# Design review of a nanobody against a grass agglutinin domain-containing protein

Target, an agglutinin domain-containing protein from Poaceae (possibly one domain of it): DVSEQKQLPTYLAFKGDNGQFLGAKIVEGYNYLEYSQTDIGDPSVLHKIFANKDGVVRIKSNYFDRFWRRSPNWIWADSSDTTHNNLDTLFKVTTGPDFIALQNLGNNNFCKRLTTEGKTSCLNAGIASITVEARMQCYEPVVS

Starting nanobody (VHH), numbered sequentially along the chain: EVQLVESGGGLVQAGGSLRLSCVASGIDIGDDQLAWYRQPPGNERDWVATIINDETYYADSVKGRFTVSRDNAKNTLYLQMNSLEPEDTATYYCWDKDEKIWGQGTLVTVSS

Modelled complex:
Amino acid sequence: DVSEQKQLPTYLAFKGDNGQFLGAKIVEGYNYLEYSQTDIGDPSVLHKIFANKDGVVRIKSNYFDRFWRRSPNWIWADSSDTTHNNLDTLFKVTTGPDFIALQNLGNNNFCKRLTTEGKTSCLNAGIASITVEARMQCYEPVVS
Amino acid sequence: EVQLVESGGGLVQAGGSLRLSCVASGIDIGDDQLAWYRQPPGNERDWVATIINDETYYADSVKGRFTVSRDNAKNTLYLQMNSLEPEDTATYYCWDKDEKIWGQGTLVTVSS
Repeated sequence: DVSEQKQLPTYLAFKGDNGQFLGAKIVEGYNYLEYSQTDIGDPSVLHKIFANKDGVVRIKSNYFDRFWRRSPNWIWADSSDTTHNNLDTLFKVTTGPDFIALQNLGNNNFCKRLTTEGKTSCLNAGIASITVEARMQCYEPVVS
Repeated sequence: EVQLVESGGGLVQAGGSLRLSCVASGIDIGDDQLAWYRQPPGNERDWVATIINDETYYADSVKGRFTVSRDNAKNTLYLQMNSLEPEDTATYYCWDKDEKIWGQGTLVTVSS
């Protein structure tokens, strides 16, 4: 259960509007994040949160050991760049009553679940408002 | 100088096997995300296989026939290619995604 507070736990799994967990997956050679895992225990669904300031975070796929970044609208877990000025790796957290939404600072769009271009239910920073597909439920998986 | 050098290509009959090597120099491939791509004659480069944190991923067209691996002590990425088909004919390139370096390629020709 992710707190209603302004700070996220260090380790999270994210569940999308389709009821599935966001997992790291190579699709056609690229490091996509796809809402396709049913088991919170799957290693691909573990993400580590690195708090910045002003409610902004970087998020690392623990499975790939790479940070989320925007490219140009898909969110890929392929970055090792933590320079403070790389806006494509920075996300502003918005907290709702039973969800969060993530806004990428590179294009100021919210991340949503998107199926297009042969990609199914992948994370995409392409929407200006918090639609149903942009709502994420947070869970604390067991970290051993 | 930083470079990746592929070797092991050649002419092979359909159904045969080849093992490609990609030796890195000037960098340590360590935990880098490494991949093989191939460019069939007259076509664009296609993704073949990726290895990251000891997990491997394959294009559908090569699953079950190709195996990617690495040997960090030899600073080398490998591609074992079995049950080769004429459609596998291409120049094969290794790619280090973290360093953003391509190799020069090694030609594989599969005859029917």

Nothing here was measured: the structures were computed, and every effect on binding reflects how a structure prediction model judged the interface.

Round 1. Binder Ile52 was mutated to Trp and Tyr57 to Phe, both in CDR2. Ile52 had packed against target Phe64 and Arg66, while Tyr57 lay on target Ile26 and hydrogen-bonded to Tyr63. The variant ranked far worse than its parent, the starting design, and could not be placed reliably on the target. The large indole may have crowded position 52, although the loss of the Tyr57 hydroxyl was not tested separately.

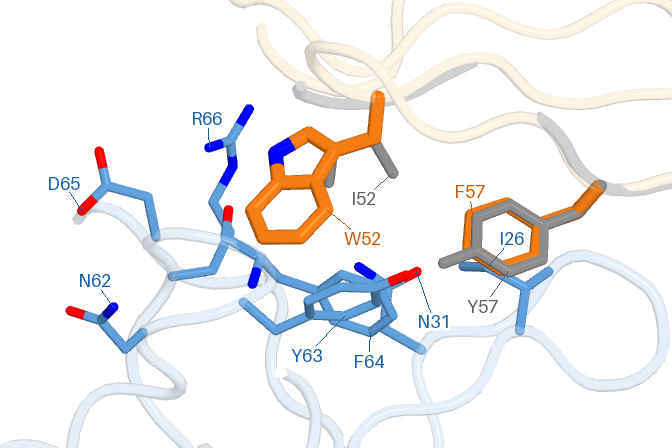
Ile52 to Trp and Tyr57 to Phe, overlaid on the parent's pose near target Ile26, Tyr63, Phe64 and Arg66, with old side chains gray, new ones orange and target residues blue. In every panel, a dashed line is a polar contact in that particular model; the text counts only contacts that most of the models share.

Round 2. Binder Tyr57 to Val was paired with Asp98 to Thr in CDR3. Tyr57 had touched target Ile26 and Tyr63, and Asp98 had formed a salt bridge with target Arg66. Predicted binding was greatly reduced, with no dependable pose. Threonine cannot supply the negative charge, and valine may have been too short to cover Ile26.

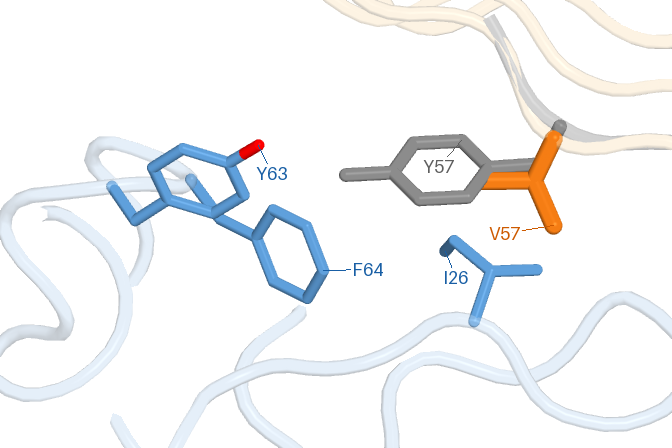
Tyr57 to Val, overlaid on the parent's pose beside target Ile26, Tyr63 and Phe64.

Round 3. The binder's CDR2 received Glu55 to Lys and Tyr57 to Leu. Glu55 had rested on target Tyr63, and Tyr57 had hydrogen-bonded to that residue while covering Ile26. This design ranked better and became the parent. Lys55 still lay against Tyr63 and Leu57 against Ile26, so the tyrosine's hydrogen bond was dispensable here. Binder Asn53 also gained packing on target Phe64 and Asp65, suggesting that the loop had settled more snugly, though neither mutation could be credited alone.

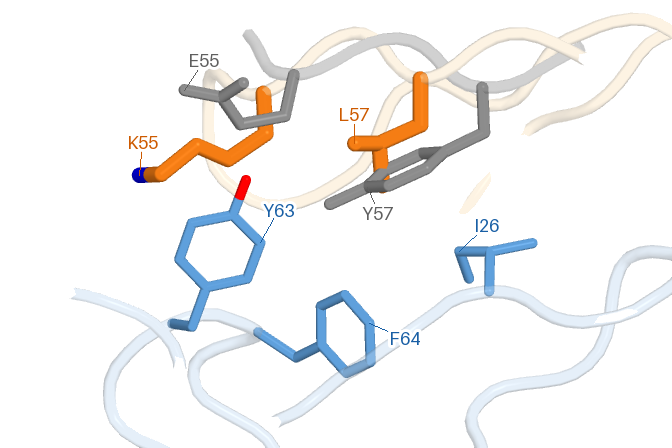
Tyr57 to Leu and Glu55 to Lys, with target Ile26, Tyr63 and Phe64.

Round 4. Binder Asn53 went to Tyr and Asp98 to Trp. Asn53, in CDR2, had hydrogen-bonded to the backbone of target Tyr63 and touched Phe64 and Asp65, while Asp98 paired with target Arg66. The variant underperformed badly in silico, and its placement was uncertain. Two compact polar groups had given way to bulky rings, probably at a cost in both fit and charge pairing.

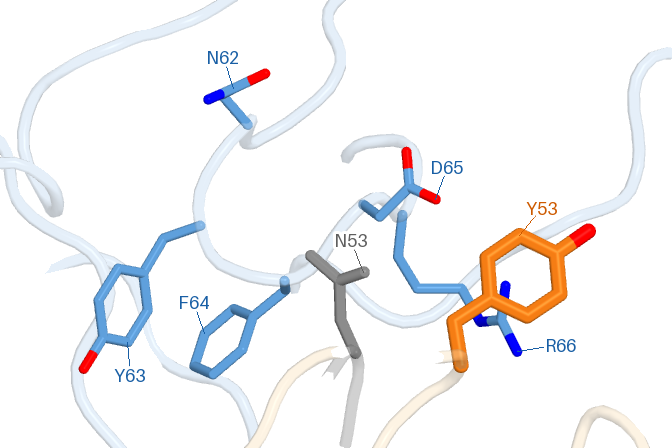
Asn53 to Tyr, beside target residues Asn62 through Arg66.

Round 5. The mutations were binder Gln33 to Asn, in CDR1, and Asn53 to Leu. Gln33 had hydrogen-bonded to target Asn31, and Asn53 to the target's Tyr63 backbone. Predicted binding fell sharply, and no trustworthy complex emerged. Asparagine keeps glutamine's amide but may not have reached as far, while leucine resembles asparagine in size but has no side-chain hydrogen-bonding groups.

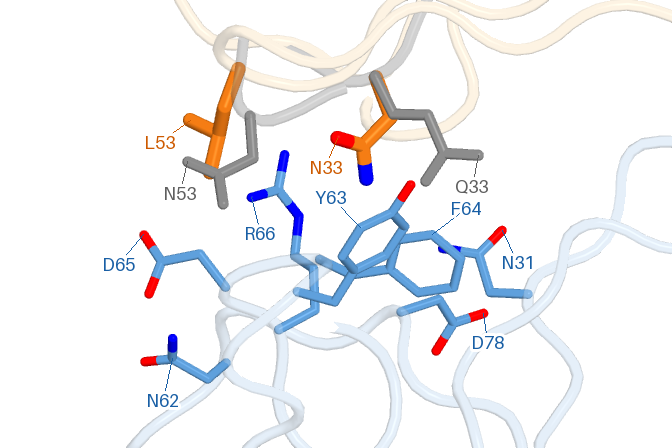
Asn53 to Leu and Gln33 to Asn, overlaid on the parent's pose near target Asn31, Tyr63, Phe64 and Asp65.

Round 6. Binder Ile52 to Trp was combined with Asn53 to Ser. These neighbours had together covered the target from Tyr63 to Arg66. The pair ranked far worse, without a convincing pose. This second setback with Trp52 was consistent with limited room there, but serine might equally have been too short to stand in for Asn53.

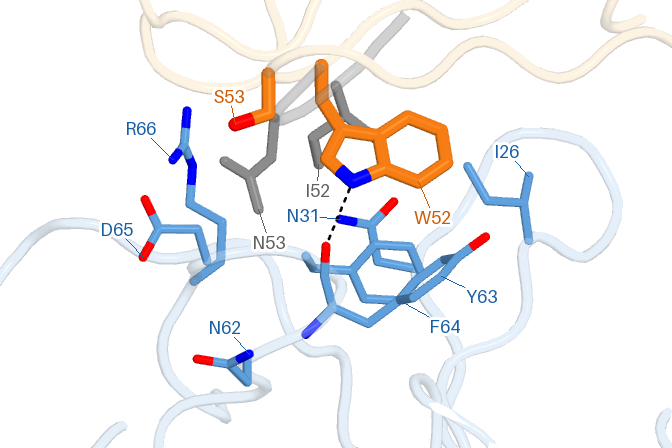
Ile52 to Trp and Asn53 to Ser, with target Tyr63, Phe64, Asp65 and Arg66.

Round 7. Binder Asp31, in CDR1, became Arg, and Ile52 became Leu. Asp31 had made a backbone hydrogen bond to target Arg66, and Ile52 had touched Phe64 and Arg66. The design ranked worse than the parent. Arg31 preserved the backbone bond, but Leu52 touched only Phe64, and binder Asn53 lost its hold on target Tyr63, Phe64 and Asp65. Leucine's different branching may have displaced the loop, or the added positive charge may have been unwelcome near Arg66.

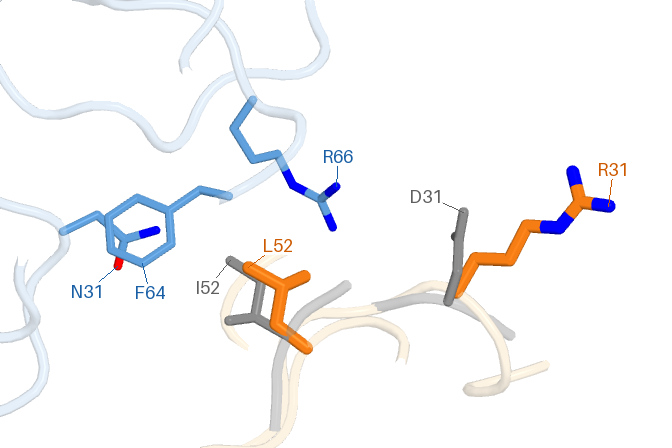
Ile52 to Leu and Asp31 to Arg, near target Asn31, Phe64 and Arg66.

Round 8. Binder Ile52 was changed to Val and Leu57 to Arg. The former had sat against target Phe64 and Arg66, the latter against target Ile26. Predicted binding was much reduced, and the model found no reliable arrangement. A charged group on the hydrophobic Ile26 surface seemed a likelier cause than trimming one carbon from position 52.

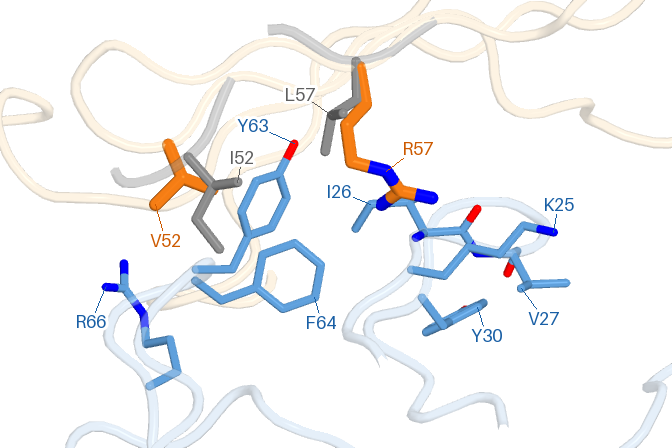
Ile52 to Val and Leu57 to Arg, overlaid on the parent's pose near target Ile26, Tyr63, Phe64 and Arg66.

Round 9. Binder Asp31 to Gln accompanied Ile52 to Val. Both old residues had contacted target Arg66, Asp31 by a backbone hydrogen bond, and Ile52 had also touched Phe64. The variant outperformed the parent in silico and replaced it. Gln31 kept the backbone bond, while Val52 packed on Phe64 alone, so the contacts did not explain the gain. Valine was evidently acceptable in this setting, which cast further suspicion on Arg57 in round 8.

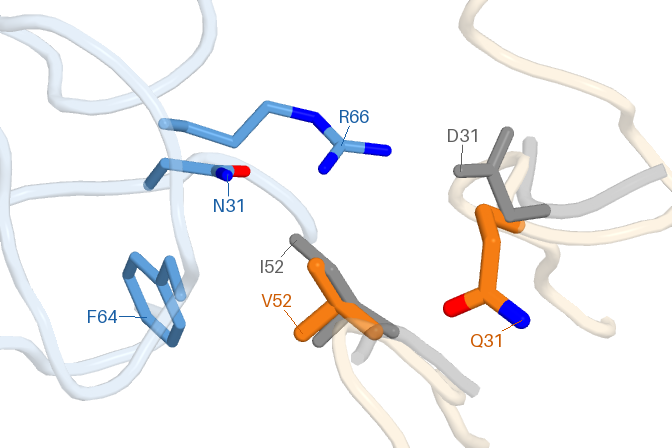
Ile52 to Val and Asp31 to Gln, near target Asn31, Phe64 and Arg66.

Round 10. Binder Gln33 was replaced by Trp and Lys55 by Phe. Gln33 had hydrogen-bonded to target Asn31, and Lys55 had lain along target Tyr63. The result ranked far worse and had no credible pose. Tryptophan probably could not reproduce the amide's bond in the same space, and any effect of Phe55 could not be separated out.

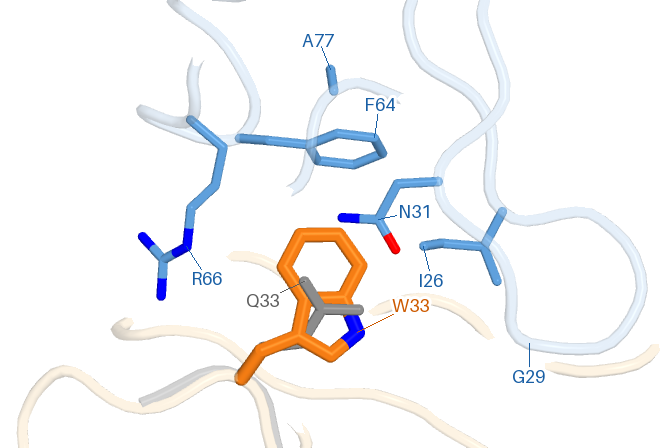
Gln33 to Trp, overlaid on the parent's pose near target Ile26, Asn31, Phe64 and Arg66.

Round 11. Three binder mutations came together: Asn53 to Asp, Leu57 to Phe and, in CDR3, Lys97 to Arg. In this parent Asn53 bonded to the backbone of target Asn62 and Tyr63 and touched Phe64 and Asp65. Leu57 covered target Ile26, and Lys97 formed a salt bridge with target Asp78 while lying near the like-charged Arg69. Predicted binding was greatly reduced. Even so, Phe57 spread across target Ile26, Tyr63 and Phe64, binder Lys55 gained a bond to the Tyr63 backbone, and Arg97 kept the salt bridge while reaching target Tyr30 and Trp76. Asp53 paired with target Arg66 but lost the backbone bonds and sat near the negative Asp65, and binder Val52 left Phe64. The disturbance around position 53 plausibly outweighed the added contacts.

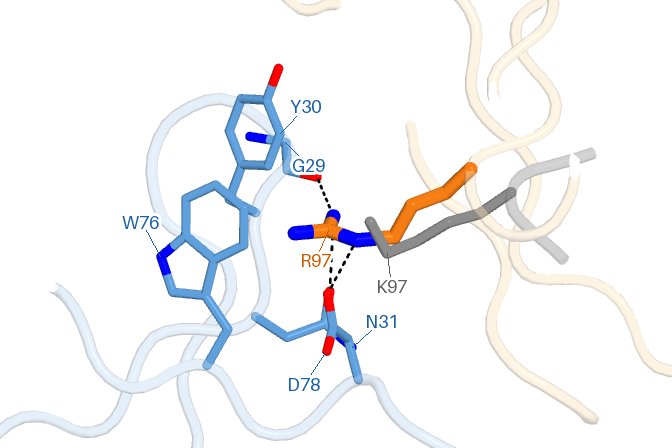
Lys97 to Arg, with target Tyr30, Trp76 and Asp78.

Round 12. Binder Gln33 and Asn53 were each mutated to Tyr. Their amides had hydrogen-bonded to target Asn31 and to the Asn62 and Tyr63 backbone, respectively. The design underperformed the parent by a wide margin in silico, with no settled placement. Tyrosine can form hydrogen bonds, but its hydroxyl sits beyond a rigid ring and probably could not occupy either amide's position.

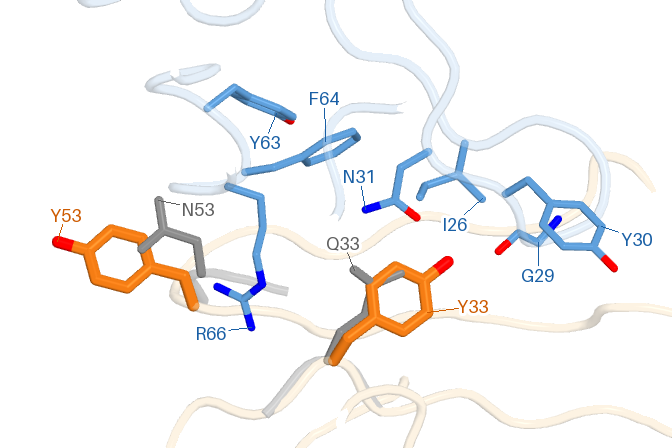
Gln33 to Tyr and Asn53 to Tyr, overlaid on the parent's pose near target Asn31, Tyr63, Phe64 and Arg66.

Round 13. The binder took Leu57 to Phe, Lys97 to Leu and Lys100 to Arg. Leu57 had touched target Ile26, Lys97 had paired with target Asp78 close to Arg69, and Lys100, in CDR3, had made no consistent contact. Predicted binding improved, and this became the parent. Phe57 again spanned target Ile26, Tyr63 and Phe64, binder Lys55 bonded to the Tyr63 backbone, and binder Asp98 gained a hydrogen bond to target Ser80. Leu97 packed on Asp78, giving up both the salt bridge and the repulsion from Arg69, although Arg100 now brought its own positive charge near Arg69. Broader aromatic packing may have helped, but no mutation was isolated. The result did suggest that the losses in rounds 1 and 11 arose from the mutations accompanying Phe57.

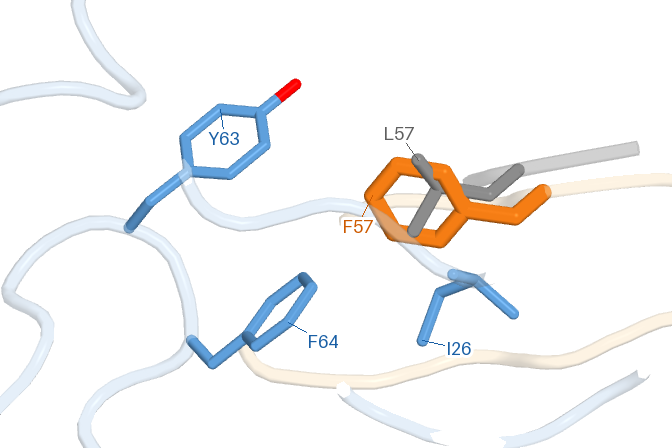
Leu57 to Phe, with target Ile26, Tyr63 and Phe64.

Round 14. Binder Asn53 went to Asp, Asp98 to Tyr and Arg100 back to Lys. Asn53 had held the target's Asn62 and Tyr63 backbone, Asp98 had engaged target Arg66 and Ser80, and Arg100 had lain near target Arg69. The variant ranked far worse and could not be positioned with confidence. Aspartate lacks asparagine's hydrogen-bond donor and tyrosine cannot form the salt bridge, so two polar anchors were probably lost together.

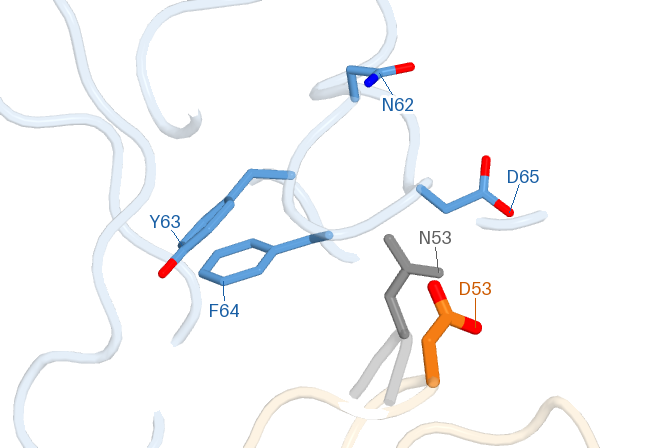
Asn53 to Asp, overlaid on the parent's pose beside target Asn62, Tyr63, Phe64 and Asp65.

Round 15. Binder Asn53 to Phe was tested with Arg100 to Asp. Asn53 had fitted against target Asn62 through Asp65, and Arg100 had been close to target Arg69. Predicted binding dropped steeply, leaving no reliable pose. A negative charge might in principle suit Arg69, but any benefit was probably masked by replacing the amide at position 53 with a nonpolar ring.

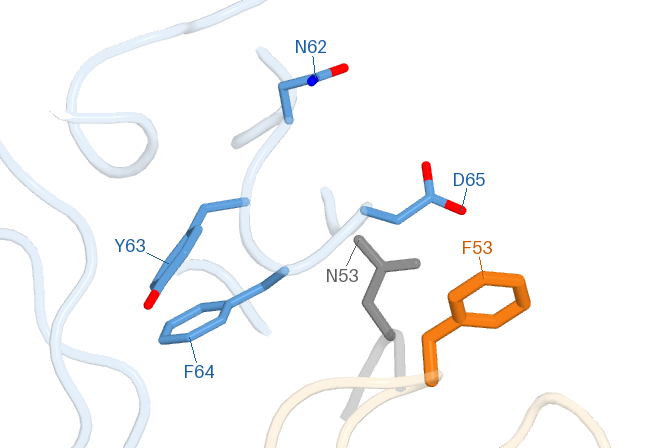
Asn53 to Phe, overlaid on the parent's pose beside target Asn62, Tyr63, Phe64 and Asp65.

Round 16. Binder Gln33 became Thr and Phe57 became Trp. Gln33 had bonded to target Asn31, and Phe57 had covered target Ile26, Tyr63 and Phe64. This combination ranked far worse. The nanobody adopted a different pose, with Thr33 hydrogen-bonding to target Ser144 and Trp57 lying on target Gly41 and Val142. The move suggested that the original site no longer fitted, because threonine was too short, tryptophan too large, or both.

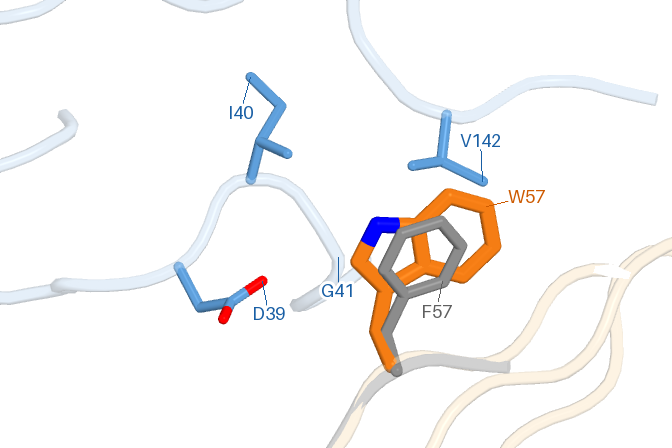
Phe57 to Trp, with the parent laid onto the new pose near target Asp39, Ile40, Gly41 and Val142.

Round 17. The binder mutations were Asn53 to Gly, Asp98 to Leu and Arg100 to Gln. The old residues had, respectively, gripped target Asn62 through Asp65, bonded to Arg66 and Ser80, and approached Arg69. In silico, the variant underperformed heavily. Gly53 and Gln100 made no lasting contact, Leu98 only grazed Ser80, and binder Gln31 lost its backbone bond to Arg66. Since glycine adds no bulk, crowding seemed unlikely to be the whole explanation for the losses involving position 53.

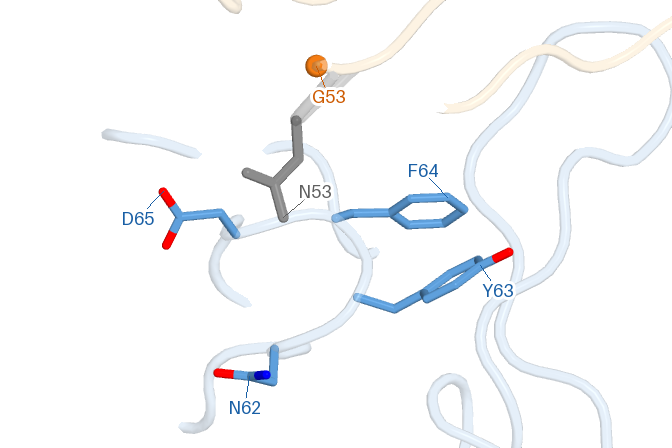
Asn53 to Gly, beside target Asn62, Tyr63, Phe64 and Asp65.

Round 18. Binder Gln31 was returned to Asp, and Asp32 (CDR1) and Asp98 were each changed to Ser. Gln31 had made a backbone bond to target Arg66, Asp32 had just brushed it, and Asp98 had engaged both Arg66 and Ser80. Predicted binding was reduced. The contacts at positions 31 and 32 persisted, but Ser98 lost the salt bridge and made only slight contact with Ser80. That loss was the likeliest cause, although undoing Gln31 may have contributed.

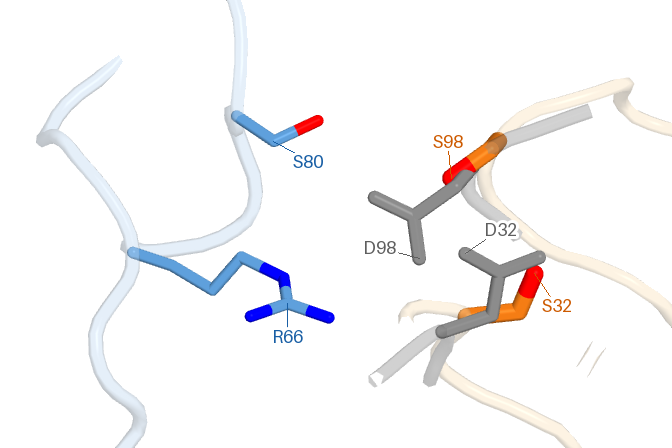
Asp98 to Ser and Asp32 to Ser, with target Arg66 and Ser80.

The best design was that of round 13, which ranked far better than the start and had a confidently predicted interface. It carried Asp31 to Gln, Ile52 to Val, Glu55 to Lys, Tyr57 to Phe, Lys97 to Leu and Lys100 to Arg.

Final sequence: EVQLVESGGGLVQAGGSLRLSCVASGIDIGQDQLAWYRQPPGNERDWVATIVNDKTFYADSVKGRFTVSRDNAKNTLYLQMNSLEPEDTATYYCWDLDERIWGQGTLVTVSS

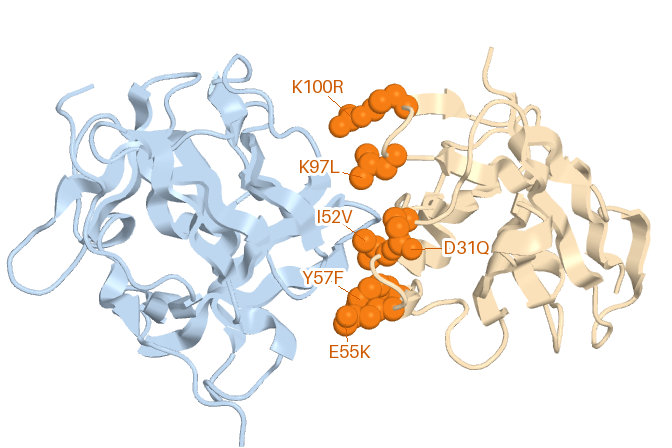
The whole final complex, with the target pale blue, the binder pale orange and the side chains that differ from the start as orange spheres.

The predictions favored a binder that combined a few precisely placed polar groups with moderately sized hydrophobic ones. Binder Asn53 supplied an amide for the backbone of the target's Asn62 and Tyr63 loop, Gln33 a longer amide for target Asn31, and Asp98 a carboxylate for target Arg66 and Ser80. Every variant that replaced one of these ranked worse, though always alongside other mutations. Position 31 held Arg66 through a backbone bond that survived with Asp, Arg and Gln.

Over target Ile26, Tyr63 and Phe64, the predictions favored Phe or Leu at binder position 57 and a small branched Val or Ile at 52. Framework Trp47, never mutated, covered target Ile26, Glu28 and Gly29. Lys55 suited Tyr63, and with Leu97 in place no salt bridge to target Asp78 was needed. The preference at position 100, near target Arg69, remained unresolved. With the caution that no mutation was tested alone, the computed results argued against Trp at 52, against Val, Arg or Trp at 57, and most consistently against giving up Gln33, Asn53 or Asp98.